Engineer: The target is the 4-hydroxyphenylacetate decarboxylase small subunit from Bacillota.

Target sequence: MTNIDLKHNDCRNFIPVDVAKGICRRTEQLIVIDSPVCPNFTALPKCKNCSHFSASETEEFIGTCEAEKSKPWTYSELIAVTCEMYNAAK

Starting minibinder sequence: GLKKLLLKALDKIKDIIKKSGGDKEKIYNGMTKIGDIVIDHIDNLKDILDFIRDVLDIVKKNASKEQKKKFHRVLTNLLARFQYRHPN

Computed backbone of the complex, before any changes:
């Protein structure tokens, strides 16, 4: 199930500094990872948003990537910016 | 070695779950320390994903609904930090 509760660390402009904080490249402010999104929000592409992602029926945040023959497991929130097989799902 | 370090990290995460209750600051502060150590010692995507899966299993078995939300946020950012350091 897609989680529509988006936060700052889901944004392309968020640069992580440690596991709990980052800096927004647009405002240059230090922001906690679960701060509410702002009007400049741009969603990062993630494996869960890919047509090749098949969500586990029993394990939250876990699925498989069907773009590869071995169908390796993956984390739903894995950032897909550099993935050549990424294809946005609807 | 690395296996012993990661097993210690998992034990510390269990301890955070037991002691934090719903306190976001305890979860985030505890996980910051553990995450920095883990990222300094893992250099490939498979190993960090395997670690994250182990943490997800611990969280599923032990954490409250509100704790699960907080752990999901920090694990997501731990992976993002890894990917930022290893863009390939």
């Amino acid at each position: 199930m897609t989680n529509i509760d988006l936060k700052h660390n889901d944004c392309r402009n968020f640069i992580p500094v440690d596991v709990a904080k980052g800096i927004c490249r647009r405002t240059e402010q230090l922001i906690v990872i679960d701060s509410p999104v702002c009007p400049n929000f741009t969603a990062l592409p993630k494996c869960k948003n890919c047509s090749h992602f098949s969500a586990s029926e029993t394990e939250e945040f876990i699925g498989t990537c069907e773009a590869e023959k071995s169908k390796p497991w993956t984390y739903s929130e894995l950032i897909a910016v550099t993935c050549e097989m990424y294809n946005a799902a609807k | 070695g690395l296996k012993k370090l990661l097993l210690k990290a998992l034990d510390k995460i269990k301890d955070i779950i037991k002691k934090s209750g719903g306190d976001k600051e305890k979860i985030y502060n505890g996980m910051t320390k553990i995450g920095d150590i883990v990222i300094d010692h893992i250099d490939n995507l498979k190993d960090i994903l395997d670690f994250i899966r182990d943490v997800l299993d611990i969280v599923k078995k032990n954490a409250s609904k509100e704790q699960k939300k907080k752990f999901h946020r920090v694990l997501t950012n731990l992976l993002a930090r890894f990917q930022y350091r290893h863009p390939n």

Analyst: All structures and binding outcomes discussed here are computed predictions, not measurements.

Engineer: Does binding get better or worse on changing the binder's valine 74 to proline and proline 87 to arginine?

Analyst: Better, the predictions say, so this candidate becomes the parent sequence. In binder helix 4, Pro74 keeps valine's contact with target Ile33 and adds Val19, which may improve the nonpolar fit. Binder Arg87, in a loop, only grazes the target. Neither replacement can be credited alone.

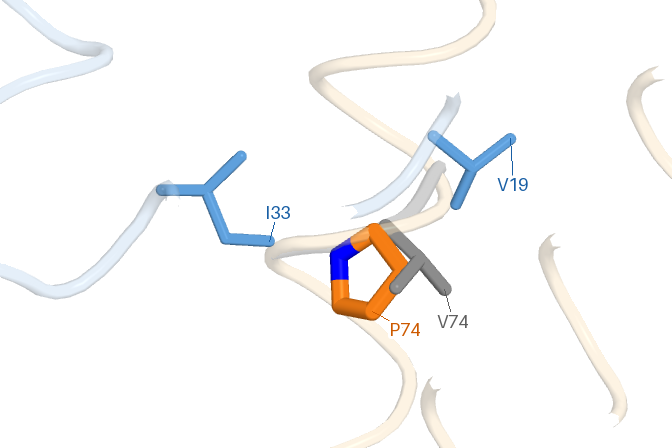
Valine 74 to proline beside target Val19 and Ile33, with the old side chain gray, the new one orange and target residues blue. Here and below, any dashes link polar atoms that lie close in one sampled model; only those that persist from model to model count as bonds in the text.

Engineer: True or false: arginine 73 to lysine with arginine 81 to glutamine costs the binder some binding.

Analyst: True, predicted binding drops, and the parent sequence stays. In binder helix 4, Arg73 forms a salt bridge with target Asp10 and hydrogen bonds with Asn9 and the Asp5 backbone. Lysine loses these and puts its positive charge near target Lys7, a plausible penalty. Binder Gln81 keeps most of arginine's contacts.

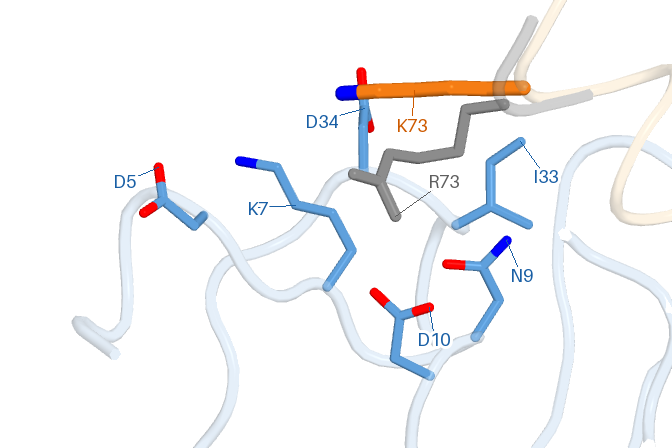
Arginine 73 to lysine, with target Asp5, Lys7, Asn9 and Asp10.

Engineer: Describe the change in predicted affinity from arginine 53 to serine and leucine 56 to phenylalanine, in binder helix 3.

Analyst: Predicted affinity falls sharply. Serine still touches target Trp73 but loses Ile62 and the salt bridge to Glu59. Phenylalanine meets target Ile62 in place of Phe61 and Tyr75. Both charge pairing and packing appear to suffer.

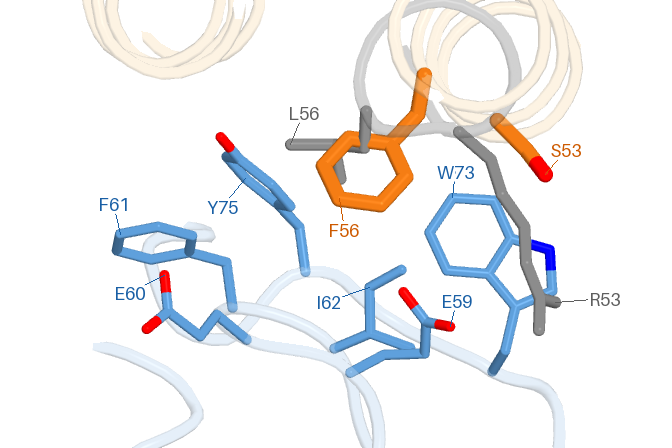
Arginine 53 to serine and leucine 56 to phenylalanine, with target Glu59, Phe61, Ile62, Trp73 and Tyr75.

Engineer: Is the binder better or worse with aspartate 36 to asparagine and phenylalanine 82 to histidine?

Analyst: Better, as modelled, and both enter the parent sequence. Position 36, in binder helix 2, only brushes target Asp18 before and after, though removing its negative charge might ease repulsion. Binder position 82 has no stable target contact either way, so the contacts explain little.

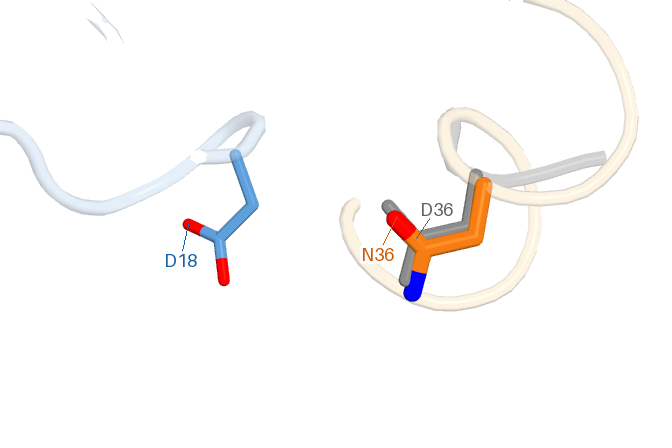
Aspartate 36 to asparagine, with target Asp18.

Engineer: True or false: arginine 73 to leucine with arginine 81 to leucine weakens the binder.

Analyst: True, binding is predicted to weaken. Binder Leu73 rests against target Lys7, Ile33 and Asp34 but cannot make arginine's polar bonds. Binder Leu81 loses the hydrogen bond to the target's Val17 backbone. Nonpolar contact seems insufficient compensation.

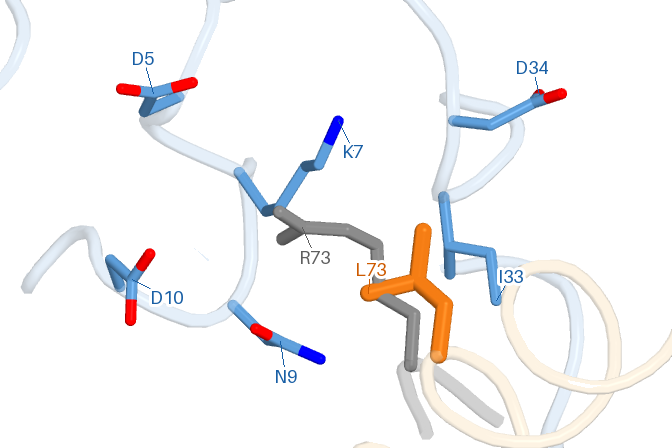
Arginine 73 to leucine, with target Lys7, Asp10, Ile33 and Asp34.

Engineer: How does predicted affinity respond to changing the binder's methionine 31 to tyrosine and tyrosine 84 to phenylalanine?

Analyst: It falls steeply. Binder position 31, in helix 2, still only skims target Val19. Binder Phe84, in helix 4, lacks the hydroxyl but keeps target Pro16 and adds Ile15. These contacts do not account for the drop.

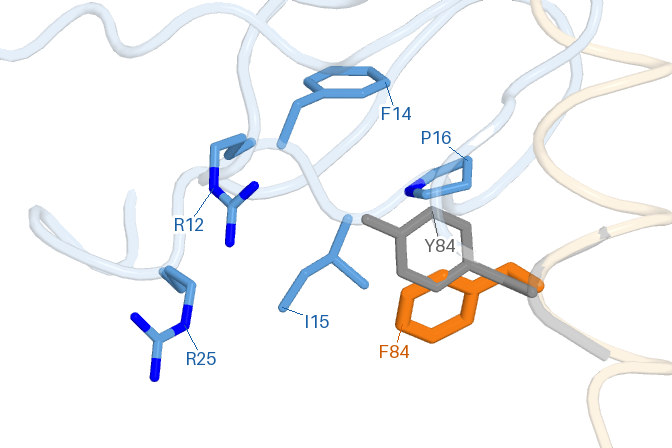
Tyrosine 84 to phenylalanine, with target Phe14, Ile15 and Pro16.

Engineer: Does the binder fare better or worse with histidine 72 to glutamate and proline 74 back to valine?

Analyst: Far worse, by prediction. Binder Glu72 keeps target Phe61 but loses a backbone hydrogen bond to Tyr75, while the valine touches target Val19 instead of Ile33. Between them, binder Arg73 loses its hydrogen bonds to target Asp5 and Asn9, suggesting that its neighbors help position it.

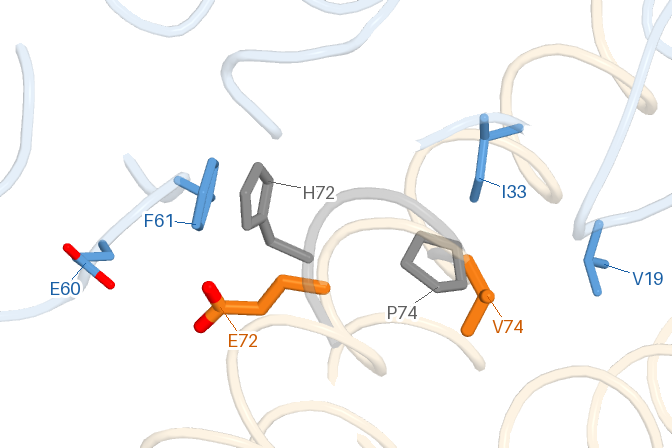
Histidine 72 to glutamate and proline 74 to valine, with target Val19, Ile33 and Phe61.

Engineer: True or false: lysine 60 to serine with asparagine 77 to valine costs the binder affinity.

Analyst: True, a loss is expected. In binder helix 4, Asn77 hydrogen bonds to the target backbone at Asp18 and Val19. Valine preserves the packing but has no amide for those bonds, a likely cost. Binder Lys60 has only a glancing contact to lose.

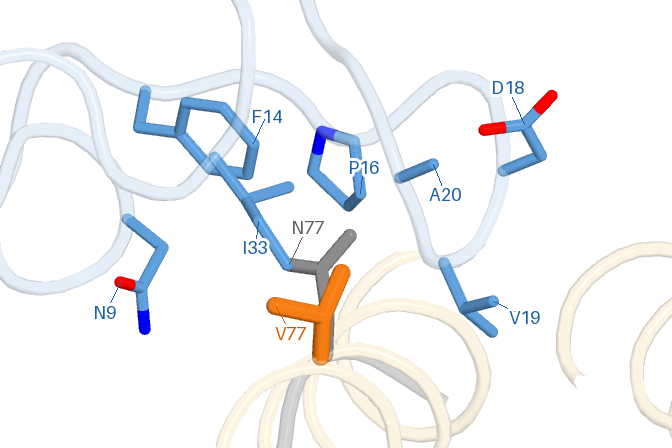
Asparagine 77 to valine, with target Asn9, Asp18, Val19 and Ile33.

Engineer: Describe the effect of changing the binder's leucine 49 to glutamine and asparagine 77 to aspartate.

Analyst: Predicted affinity falls greatly, and the binder shifts position. Its Gln49, in helix 3, leaves target Trp73 for Leu78 and Ile79. Its Asp77 loses asparagine's hydrogen bonds and meets target Pro16. Aspartate's side chain cannot donate those bonds and may be repelled by target Asp18.

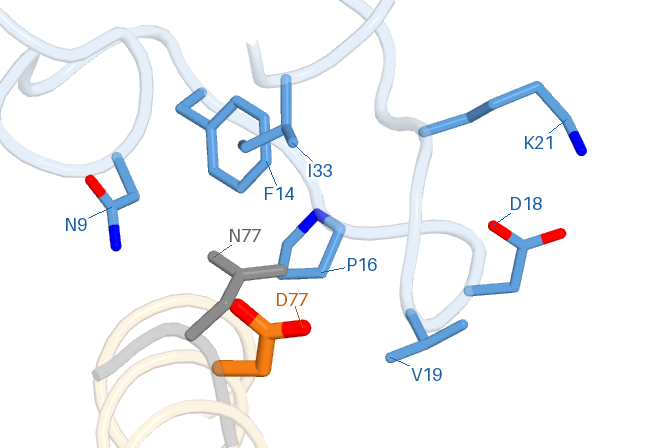
Asparagine 77 to aspartate, with target Pro16, Asp18 and Val19.

Engineer: Is binding better or worse after changing the binder's threonine 32 to aspartate and arginine 53 to aspartate?

Analyst: Much worse, as computed. In the parent sequence, Thr32 lies against target Asp18 and Arg53 pairs with target Glu59, so both replacements could set acid against acid. The candidate cannot be placed reliably on the target, leaving its new contacts unknown.

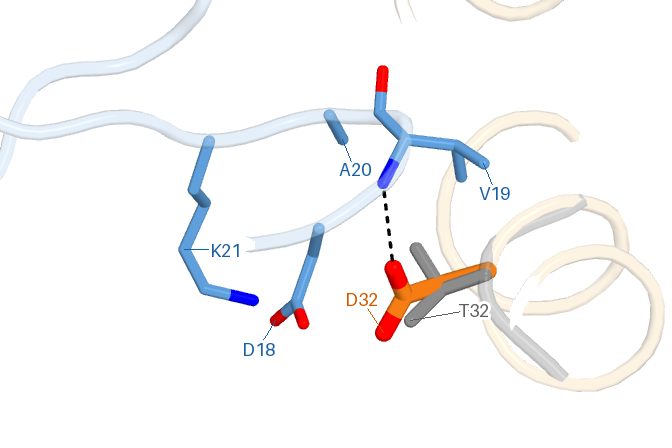
Threonine 32 to aspartate, with target Asp18, Val19, Ala20 and Lys21.

Engineer: True or false: lysine 24 to leucine with arginine 53 to lysine loosens the binder's hold.

Analyst: True, and the predicted loss is large. Leucine, in binder helix 2, gives up the salt bridge to target Asp34. Binder Lys53 keeps target Trp73 but loses Glu59 and Ile62, so positive charge alone apparently does not reproduce arginine's contacts.

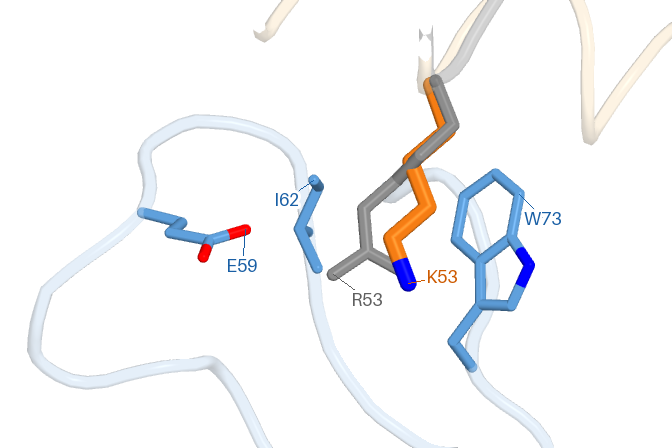
Arginine 53 to lysine, with target Glu59, Ile62 and Trp73.

Engineer: What happens with leucine 49 to tryptophan and aspartate 50 to leucine, in binder helix 3?

Analyst: Predicted affinity drops a long way. The tryptophan meets target Ile62 and Tyr75 instead of Trp73, and binder position 50 loses its faint contact. Binder Leu56 and Thr76 lose their packing and hydrogen bond, respectively, with target Tyr75, perhaps crowded out by the large ring.

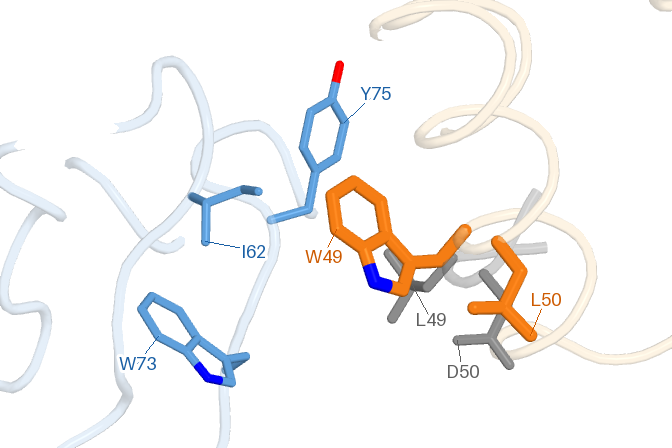
Leucine 49 to tryptophan and aspartate 50 to leucine, with target Ile62, Trp73 and Tyr75.

Engineer: Better or worse for the binder: methionine 31 to tyrosine with arginine 73 to tyrosine?

Analyst: Far worse, the predictions indicate. Binder Tyr73 touches target Lys7 and Asp34 without arginine's salt bridge or hydrogen bonds, and binder Thr76 switches its hydrogen bond from target Tyr75 to Asn9. Binder Tyr31 scarcely reaches the target but could share the blame.

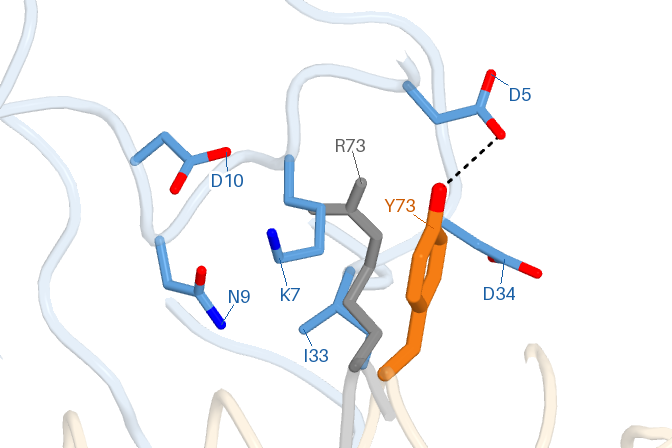
Arginine 73 to tyrosine, with target Lys7, Asn9, Asp10 and Asp34.

Engineer: True or false: arginine 73 to phenylalanine with leucine 75 to isoleucine costs the binder some binding.

Analyst: True, modelled binding is much weaker. The ring lies against target Lys7, Ile33 and Asp34 but offers no polar partner to Asp5, Asn9 or Asp10, which probably matters. Binder position 75 makes only marginal contact either way.

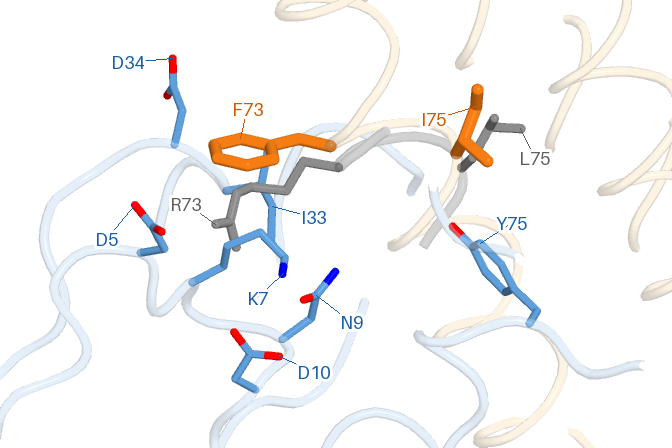
Arginine 73 to phenylalanine and leucine 75 to isoleucine, with target Lys7, Asp10, Ile33 and Tyr75.

Engineer: Describe the effect of threonine 76 to glycine and leucine 79 to isoleucine, in binder helix 4.

Analyst: Predicted affinity falls heavily. Threonine hydrogen bonds to target Tyr75 and touches Glu77, whereas glycine offers Tyr75 only a backbone bond. Isoleucine keeps leucine's contacts with target Tyr75 and Leu78. Both new residues generally favor helices less, which may contribute.

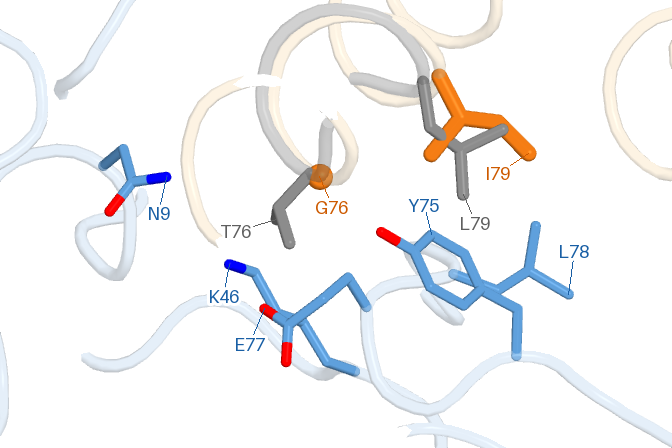
Threonine 76 to glycine and leucine 79 to isoleucine, with target Tyr75, Glu77 and Leu78.

Engineer: Does the binder do better or worse with arginine 73 to proline and tyrosine 84 to histidine?

Analyst: Much worse is the prediction. Proline retains only target Ile33 from arginine's network and may also strain the helix. Binder His84 still sits against target Pro16, as tyrosine does.

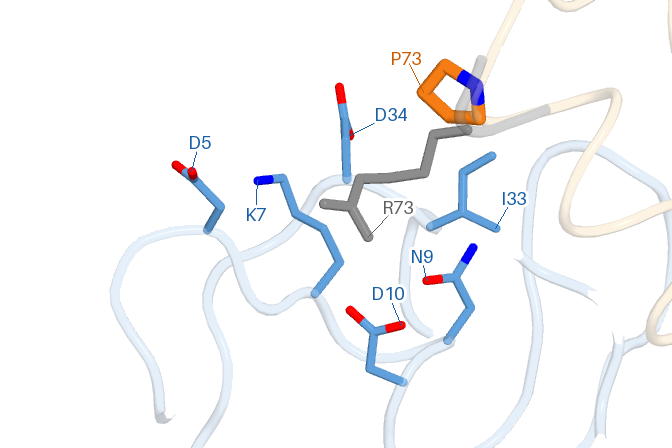
Arginine 73 to proline, with target Asp5, Asn9, Asp10 and Ile33.

Engineer: True or false: isoleucine 52 to valine with arginine 81 to valine weakens the binder.

Analyst: False; it gains predicted binding, and both join the parent sequence. Binder Val52, in helix 3, keeps target Tyr75. Binder Val81 keeps target Asp18 but loses Pro16 and Val17. Elsewhere, binder Lys60 gains a salt bridge to target Glu59, and binder Leu49 and Ala80 reach target Leu78 and Pro16, respectively, while binder Leu79 and Gln83 lose some packing. Smaller side chains may let the helices settle differently, though neither replacement is isolated.

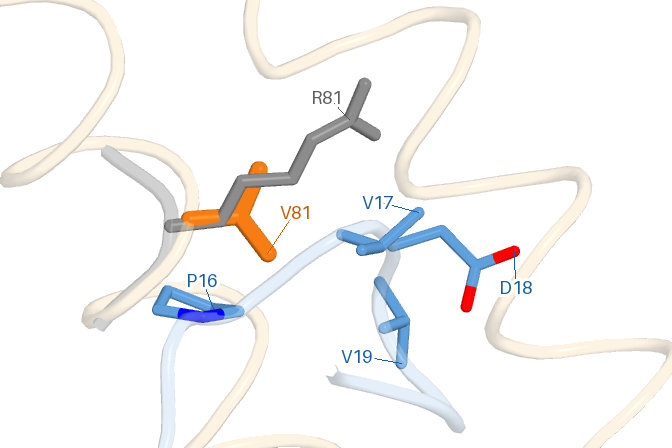
Arginine 81 to valine, with target Pro16, Val17, Asp18 and Val19.

Engineer: Which design is best overall?

Analyst: That candidate, which is predicted to bind far better than the start and has a confidently modelled interface. It carries valine 74 to proline, proline 87 to arginine, aspartate 36 to asparagine, phenylalanine 82 to histidine, isoleucine 52 to valine and arginine 81 to valine.

Final sequence: GLKKLLLKALDKIKDIIKKSGGDKEKIYNGMTKIGNIVIDHIDNLKDILDFVRDVLDIVKKNASKEQKKKFHRPLTNLLAVHQYRHRN

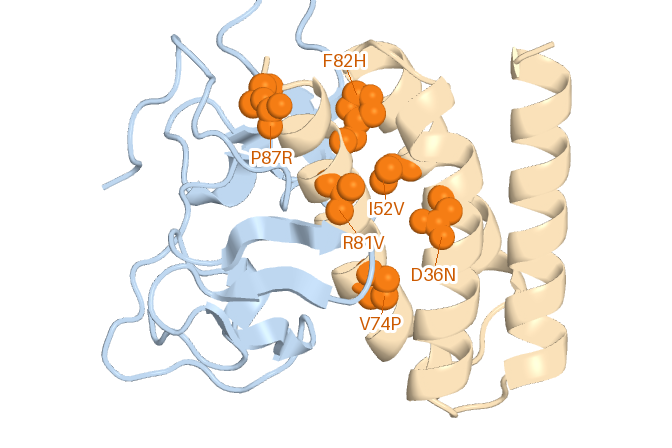
The whole final complex, with the target pale blue, the binder pale orange and side chains that differ from the start as orange spheres.

Engineer: What does this target want from a binder?

Analyst: The replacements come in pairs, so single-position preferences are inferences. On binder helix 4, the predictions favor arginine at 73 for target Asp5, Asn9 and Asp10, asparagine at 77 for the target backbone, and threonine at 76 for target Tyr75. They also favor keeping binder His72 and Pro74, while position 81 can do without arginine.

On binder helices 2 and 3, they favor positive side chains facing target acids: Lys24 toward Asp34, and Arg53 and Lys60 toward Glu59. Moderate aliphatic side chains at binder positions 49, 52 and 56 suit target Trp73 and Tyr75. The predictions disfavor candidates that replace binder Arg73, put acids at 32, 53 or 77, bring large rings to 31, 49 or 56, or place glycine at 76.